Shaping a nanobody interface against an Acinetobacter GrpB family protein

A surface that mixes oily patches with charged side chains poses a chemical problem: a binder must cover the hydrophobic parts without cutting polar groups off from water and leaving them unpaired. The site considered here, on a GrpB family protein from an unclassified Acinetobacter, is such a surface, and the binder is a nanobody. All structures and binding outcomes below come from computational prediction, not from experiment.

Target sequence: MKFFPASAYQDELKILFNECEKKIIRLLPNARVEHIGSSAIPNAYSKGDLDILVCIPEKEFKKSINLLKKLNFREKSNTLRTNDLCMLEAINSEKDIAFQVITEDSLYLNFLTFRDILISSPHLVDQYNQLKIDCIGFEEDDYRKVKASFIEEILYKNIS

Starting nanobody sequence: QVQLQESGGGLVQAGGSLRLSCAASRSISNFVAINWYRQPPGMQRELVATIEYRGSINYADSVKGRFTISRDRARNTVYLQMNSLKPEDTGVYYCNAIHLLSADDLFLEYWGQGTQVTVSS

Computed backbone of the complex, before any changes:
């Protein structure tokens, strides 16, 4: 696993996010569009991927997915897919860009909750960065287990 | 880590009833789905019933009309009411839960230890 400090990627991803946001809003004027994931957290170590939350009304879910595919995106294979969640990935992009298309009032608003907790808690960002450093050389499945434990504990402690 | 603890198994005569419980060590409010599986002797584990986050319920054809899945969010517990039991229902019953944690398709799948159900003729 390889992670980059924020100075290596965050300025570039802010520009890219703003460009994607404009395109999304043109197609979906009522969508809520947010930068999420590690790359949205100040000072976070990240692989440099851009994850974009696209939150839309339940009735518009299928139609909105089809419109977003016109931005040269496709449904990401082998991912959790529900009536409230669809993960899209950019086709042939230099950067890994994903849309996390969710419905309003869905379970998946927790992606914002985790981000916002870390934005407000620099000590937790330091812990998350150290966790990533300690996982250098781990197999992906082992890293994902350690990451899951951290995220679960943060969400449990601050939501429940 | 979330822990799942099944209880309520045992020996019962055909036509009888059992109620299985699956208690979670933490809130089940954020689980995408909670499932009951069973493993008959010498066979592969098979899905029996599912309850999804928004309340949608699905059953295997072999148990429809006889089994009922339900949940108690306040007690962090999911139940499987098994009526009109048949010898074919014999097996180890497992609770399974799916918890999605982050946008990069990071989820945890939890399994209980299982509880034995034996239905005699």
């Amino acid at each position: 696993m390889k992670f980059f400090p924020a100075s290596a990627y965050q300025d570039e991803l802010k520009i890219l996010f703003n460009e994607c946001e404009k395109k999304i809003i043109r197609l979906l004027p009522n969508a809520r569009v947010e930068h999420i994931g590690s790359s949205a957290i100040p000072n976070a170590y990240s692989k440099g991927d851009l994850d974009i939350l696209v939150c839309i009304p339940e009735k518009e879910f299928k139609k909105s997915i089809n419109l977003l595919k016109k931005l040269n995106f496709r449904e990401k294979s082998n991912t959790l897919r529900t009536n409230d969640l669809c993960m899209l990935e950019a086709i042939n992009s230099e950067k890994d860009i994903a849309f996390q298309v969710i419905t309003e009032d869905s379970l998946y608003l927790n992606f914002l909750t985790f981000r916002d907790i870390l934005i407000s808690s620099p000590h937790l960002v330091d812990q998350y960065n150290q966790l990533k450093i300690d996982c250098i050389g781990f197999e992906e499945d082992d890293y994902r287990k350690v990451k899951a434990s951290f995220i679960e504990e943060i969400l449990y402690k601050n939501i429940s | 880590q979330v822990q799942l603890q099944e209880s309520g198994g045992g020996l019962v005569q055909a036509g009888g009833s059992l109620r299985l419980s699956c208690a979670a060590s933490r809130s089940i409010s954020n689980f995408v789905a909670i499932n009951w599986y069973r493993q008959p002797p010498g066979m592969q584990r098979e899905l029996v019933a599912t309850i999804e986050y928004r309340g949608s319920i699905n059953y295997a054809d072999s148990v429809k009309g006889r089994f009922t899945i339900s949940r108690d969010r306040a007690r962090n517990t999911v139940y499987l009411q098994m009526n009109s039991l048949k010898p074919e229902d014999t097996g180890v019953y497992y609770c399974n839960a799916i918890h999605l944690l982050s946008a990069d398709d990071l989820f945890l799948e939890y399994w209980g230890q299982g509880t034995q159900v034996t239905v005699s003729s």

Residues are numbered sequentially along each chain, not by an antibody scheme. Each round modifies the parent sequence, meaning the best design so far, and is judged against it.

Round 1 tests R54→E in CDR2, where the arginine lies against target D84 and forms a salt bridge with it. Predicted binding is reduced. The variant cannot be placed reliably on the target, but swapping a positive charge for a negative one beside an aspartate plausibly turns attraction into repulsion.

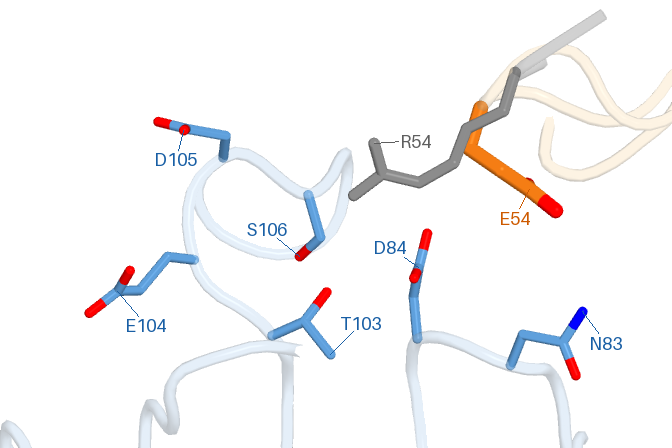
R54→E near target D84 and E104, with the old side chain in gray, the new one in orange and target residues in blue. Only one of the repeated predictions is pictured each time, with dashes for its possible hydrogen bonds; some don't hold up in repeat predictions, and the text doesn't count them.

Round 2 makes R26→Y + L106→G. Binder R26, in CDR1, rests on target Y156, while binder L106, in CDR3, lies along target R144, K147 and A148. The pair is predicted to be tolerated, with no real gain, and is not kept. The tyrosine still meets target Y156, but the glycine only grazes R144. Binder D105 loses its hydrogen bonds, a cost perhaps offset by new CDR3 packing against target L80, M87 and I151.

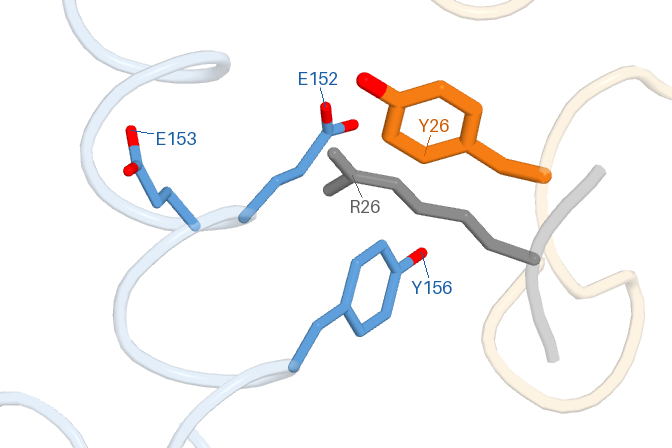
R26→Y beside target E152, E153 and Y156.

Round 3 tries D105→S. This binder aspartate touches target T79 and M87, hydrogen-bonds to the backbone of L80, and uses its own backbone to bond with R144. The substitution is predicted to weaken binding. Serine makes only glancing contacts, suggesting that it is too short to maintain those bonds.

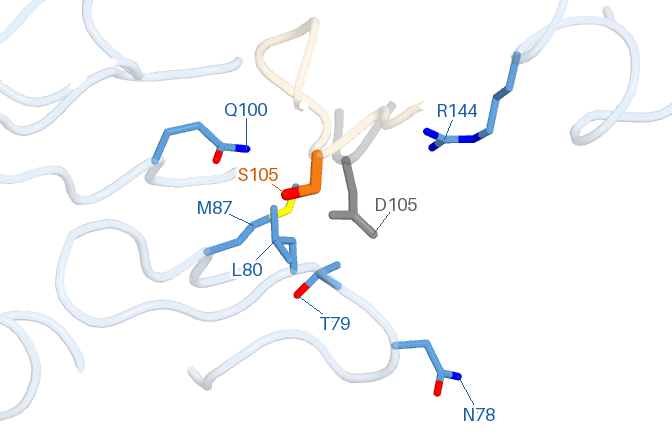
D105→S among target T79, L80, M87 and R144.

Round 4 combines A103→L + D105→W. Binder A103 nestles against target I36, Q100 and F111, with a backbone hydrogen bond to Q100, and the aspartate links target L80 and R144. The combination is computed to be unfavorable. No dependable bound arrangement emerges; crowding is a reasonable guess, though either larger residue could be responsible.

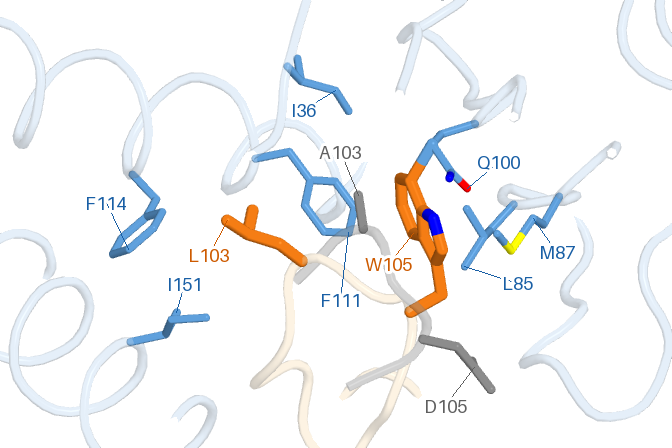
A103→L + D105→W near target I36, M87, Q100 and F111.

In round 5, L101→H replaces a leucine that leans on A148 and E152 of a target helix. This is predicted to be harmful. The histidine's position is uncertain, but its rigid, polar ring may fit the helix less well than an aliphatic side chain.

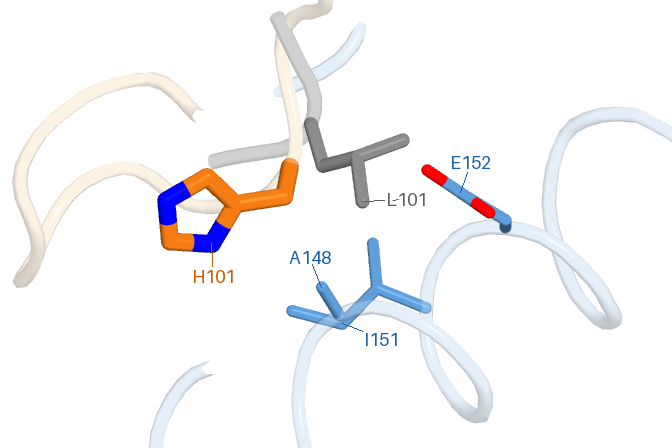
L101→H beside target A148, I151 and E152.

Round 6 returns to the arginine paired with target D84, making R54→L. Predicted binding is reduced, and the complex is too uncertain to interpret. Since a neutral replacement suffers as well as an acidic one, the salt bridge itself probably contributes.

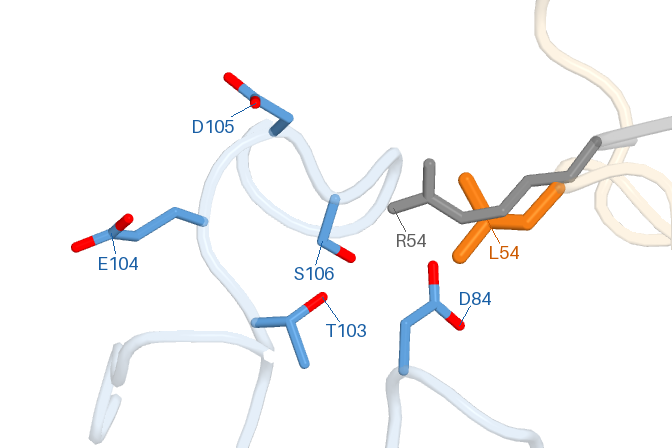
R54→L near target D84, T103 and E104.

Round 7 introduces A103→K at the alanine tucked against target I36, Q100 and F111. It is predicted to be severely damaging. There is no trustworthy geometry to inspect, but a long, charged side chain would probably struggle to fit where a methyl group sits.

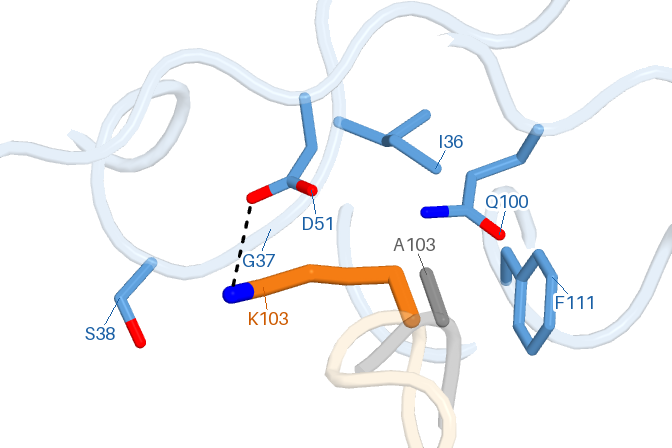
A103→K among target I36, D51, Q100 and F111.

Round 8 makes S102→K next door, where the serine only brushes target F111 and I151. Predicted binding is greatly reduced, with no reliable placement of the nanobody. Sparse contacts need not mean spare room: lysine may crowd this part of the loop or bury an unpaired charge.

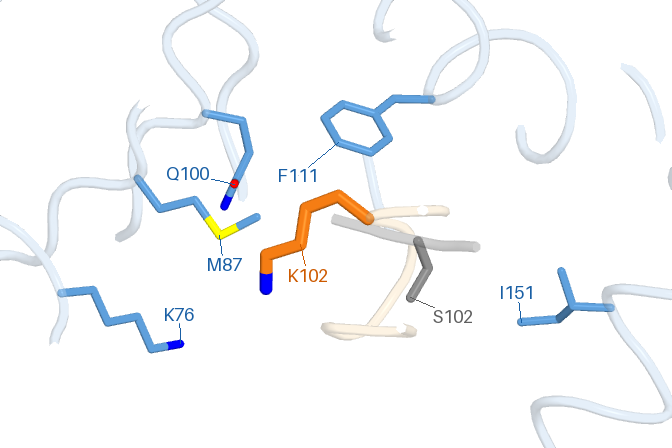
S102→K near target K76, M87, F111 and I151.

Round 9 pairs N30→L + L108→K. Binder N30, in CDR1, touches target L107, and binder L108, in CDR3, touches target A148. Together they are predicted to strengthen binding greatly, and both enter the parent sequence. The new leucine settles against target L155, Y156 and I159, while the lysine keeps the A148 contact and adds a salt bridge to target E152. Binder S27 and H99 also gain hydrogen bonds, to target Y156 and E152 respectively. Covering a hydrophobic patch and pairing a charge could both help, but this round cannot separate them.

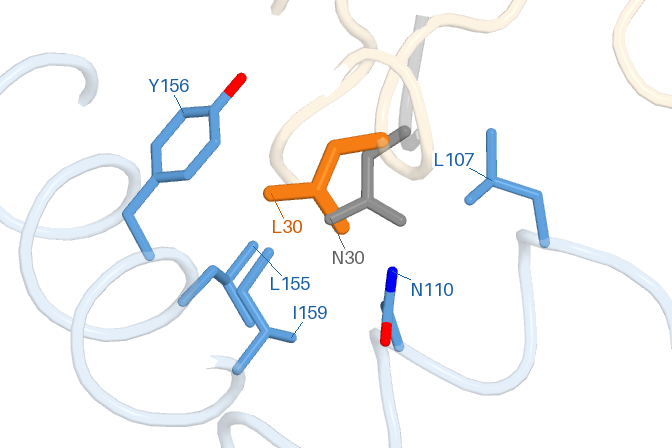
N30→L with target L107, L155, Y156 and I159.

Round 10 applies L100→N + L101→F. Binder L100 sits among target L80, Y108 and F111, and binder L101 against target A148, I151 and E152. The pair is predicted to be damaging. Asparagine retains only target L80, and phenylalanine lies instead against target L107, N110 and L155. The loop appears to rearrange at the expense of its former packing, despite a new salt bridge from binder D105 to target R144.

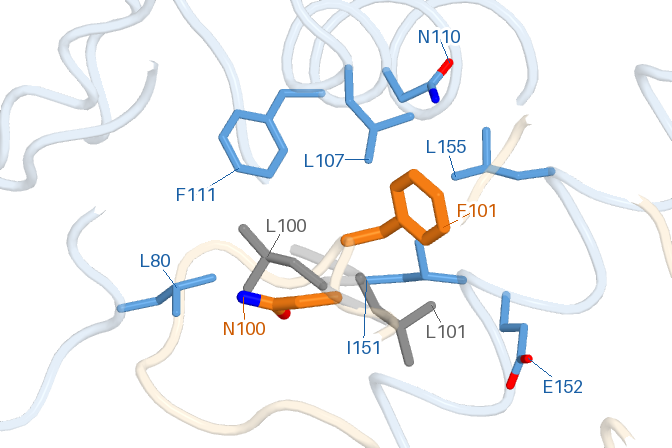
L100→N + L101→F near target L80, L107, N110 and L155.

Round 11 tests L100→N + D105→G, altering that same leucine and the aspartate bonded to target L80 and R144. The result is computed to be strongly unfavorable. Asparagine keeps the leucine's neighbors, but glycine scarcely reaches the target. Farther away, binder R26 loses a salt bridge to target E153, and binder V2 and S27 lose contacts with target Y156. Changing both positions may shift how the whole nanobody sits.

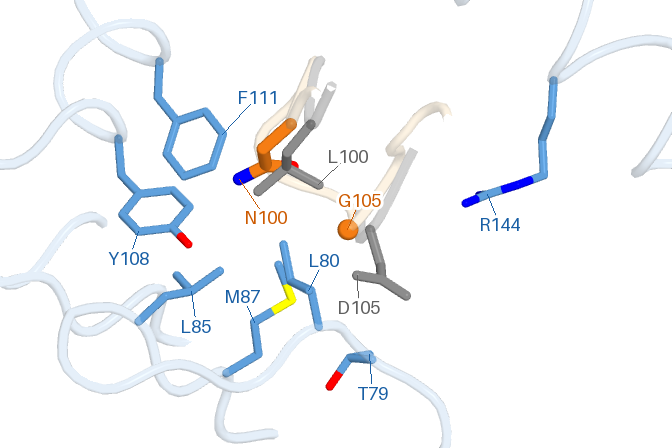
L100→N + D105→G among target L80, M87, Y108 and R144.

Round 12 examines L101→F alone, at the leucine facing target A148, I151 and E152. It is predicted to weaken binding. The ring touches the same residues, so the contacts do not explain the loss.

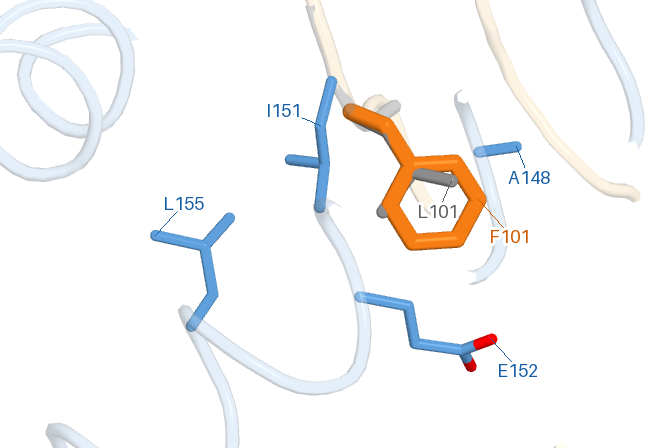
L101→F beside target A148, I151, E152 and L155.

Round 13 makes D105→G + L106→Y. The aspartate bonds to target L80 and R144, and the leucine covers target R144, K147 and A148. Predicted binding is improved, and both substitutions are carried forward. Glycine contributes little contact, while tyrosine lies along target R144, K145 and A148, and binder D104 gains packing against R144. An aromatic ring can rest well on the long carbon stems of arginine and lysine, and a flexible neighbor may help it settle there.

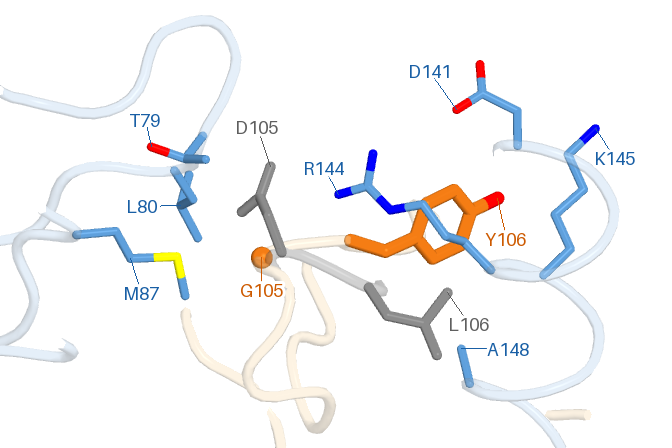
D105→G + L106→Y near target L80, R144, K145 and A148.

Round 14 restores two starting residues with L30→N + Y106→L. The leucine covers target L155, Y156 and I159, and the tyrosine covers target R144, K145 and A148. This is predicted to be very harmful. Asparagine merely skims target N110, and CDR1 loses its polar links to target E153 and Y156, while the restored leucine resumes its original contacts. Binder K108 is still present, so it apparently cannot make up for the two reversions.

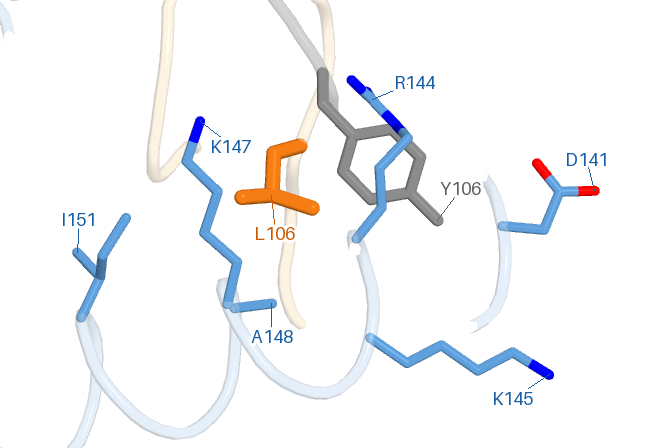
Y106→L beside target R144, K145, K147 and A148.

Round 15 tries G105→I + Y106→L, replacing the glycine that lightly touches target L80, M87 and R144, and the tyrosine on the R144 helix. Predicted binding is reduced. The two positions roughly trade places: isoleucine takes target K147 and A148, and leucine turns toward target M87. Binder H99 also parts from target E152, suggesting that the rearranged loop fits less well.

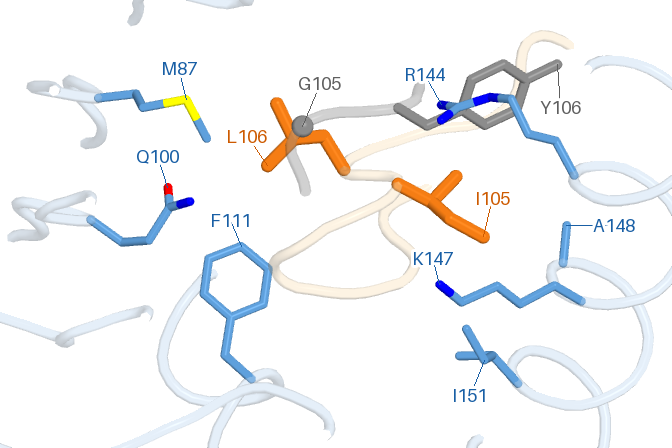
G105→I + Y106→L among target M87, R144, K147 and A148.

Round 16 puts L101→F into the current parent sequence, where the leucine contacts target E152 and L155. Predicted binding is essentially unchanged, and leucine stays. The ring meets target L107, N110 and L155. New polar links to target E58 and K76 may balance packing lost at target L80, D84 and F111.

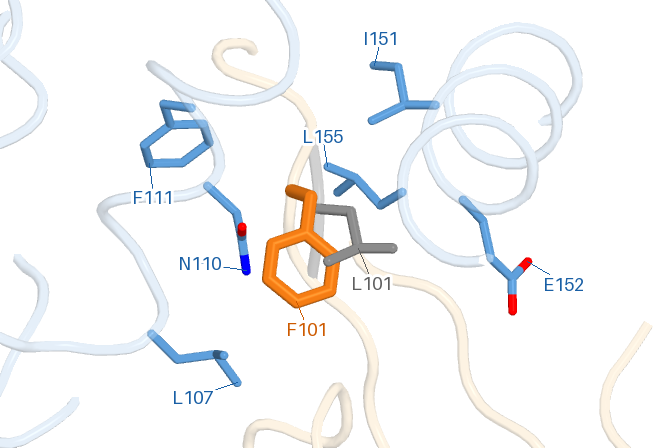
L101→F near target L107, N110, E152 and L155.

Round 17 tests L100→N alone, at a leucine now surrounded by target L80, L85, Y108 and F111. The substitution is predicted to be advantageous and is kept. Asparagine stays against target L80 and Y108 and adds a hydrogen bond to that tyrosine. Binder R54 gains a salt bridge to target E58, and binder D104 a backbone hydrogen bond to target K76. The bond to Y108 is absent in rounds 10 and 11, so asparagine may pay off only when the surrounding loop positions it suitably.

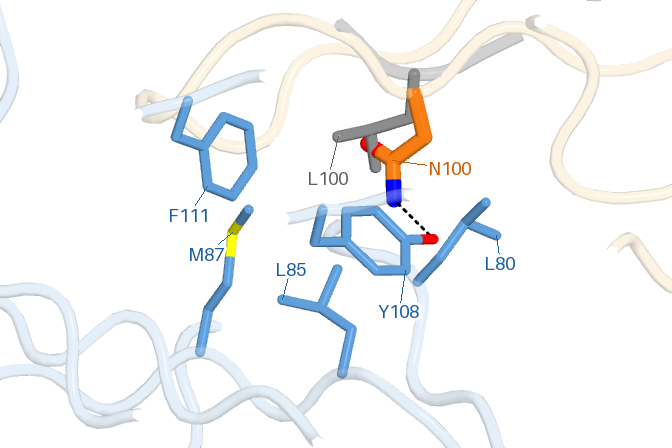
L100→N among target L80, L85, Y108 and F111.

The best design overall carries N30→L + L100→N + D105→G + L106→Y + L108→K. Its predicted binding is greatly improved over the start, and its interface is modelled with confidence.

Final nanobody sequence: QVQLQESGGGLVQAGGSLRLSCAASRSISLFVAINWYRQPPGMQRELVATIEYRGSINYADSVKGRFTISRDRARNTVYLQMNSLKPEDTGVYYCNAIHNLSADGYFKEYWGQGTQVTVSS

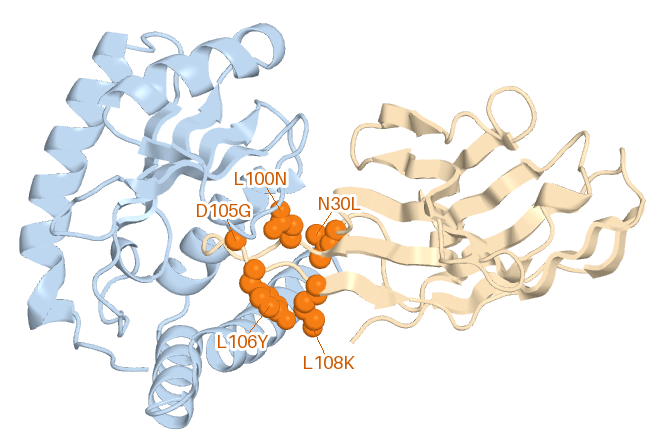
The whole final complex, with the target in pale blue, the binder in pale orange and side chains that differ from the start as orange spheres.

The predictions favor a binder that follows the target's helical surface from R144 to I159 with matching chemistry. That means leucine at binder position 30 for the patch around target Y156, lysine at 108 for target E152, and tyrosine at 106 over target R144 and K145. The first two are never tested singly. The tyrosine has firmer support, since it is the only difference between the final design and the strongly disfavored variant of round 11.

Elsewhere, the predictions favor a positive charge at binder position 54, facing target D84 and E58, and small residues at binder positions 102 and 103. Binder D104 pairs with target R144 and K147 in the final model, though it is never varied. Leucine suits binder position 101, where neither ring tried offers a gain. Glycine at binder position 105 and asparagine at 100 appear in improved designs only alongside tyrosine at 106, so they should not be assumed to work without it. The changes to avoid, by these predictions, are removing the positive charge at binder position 54, putting lysine at 102 or 103, and placing serine or, less certainly, a bulky hydrophobic side chain at 105.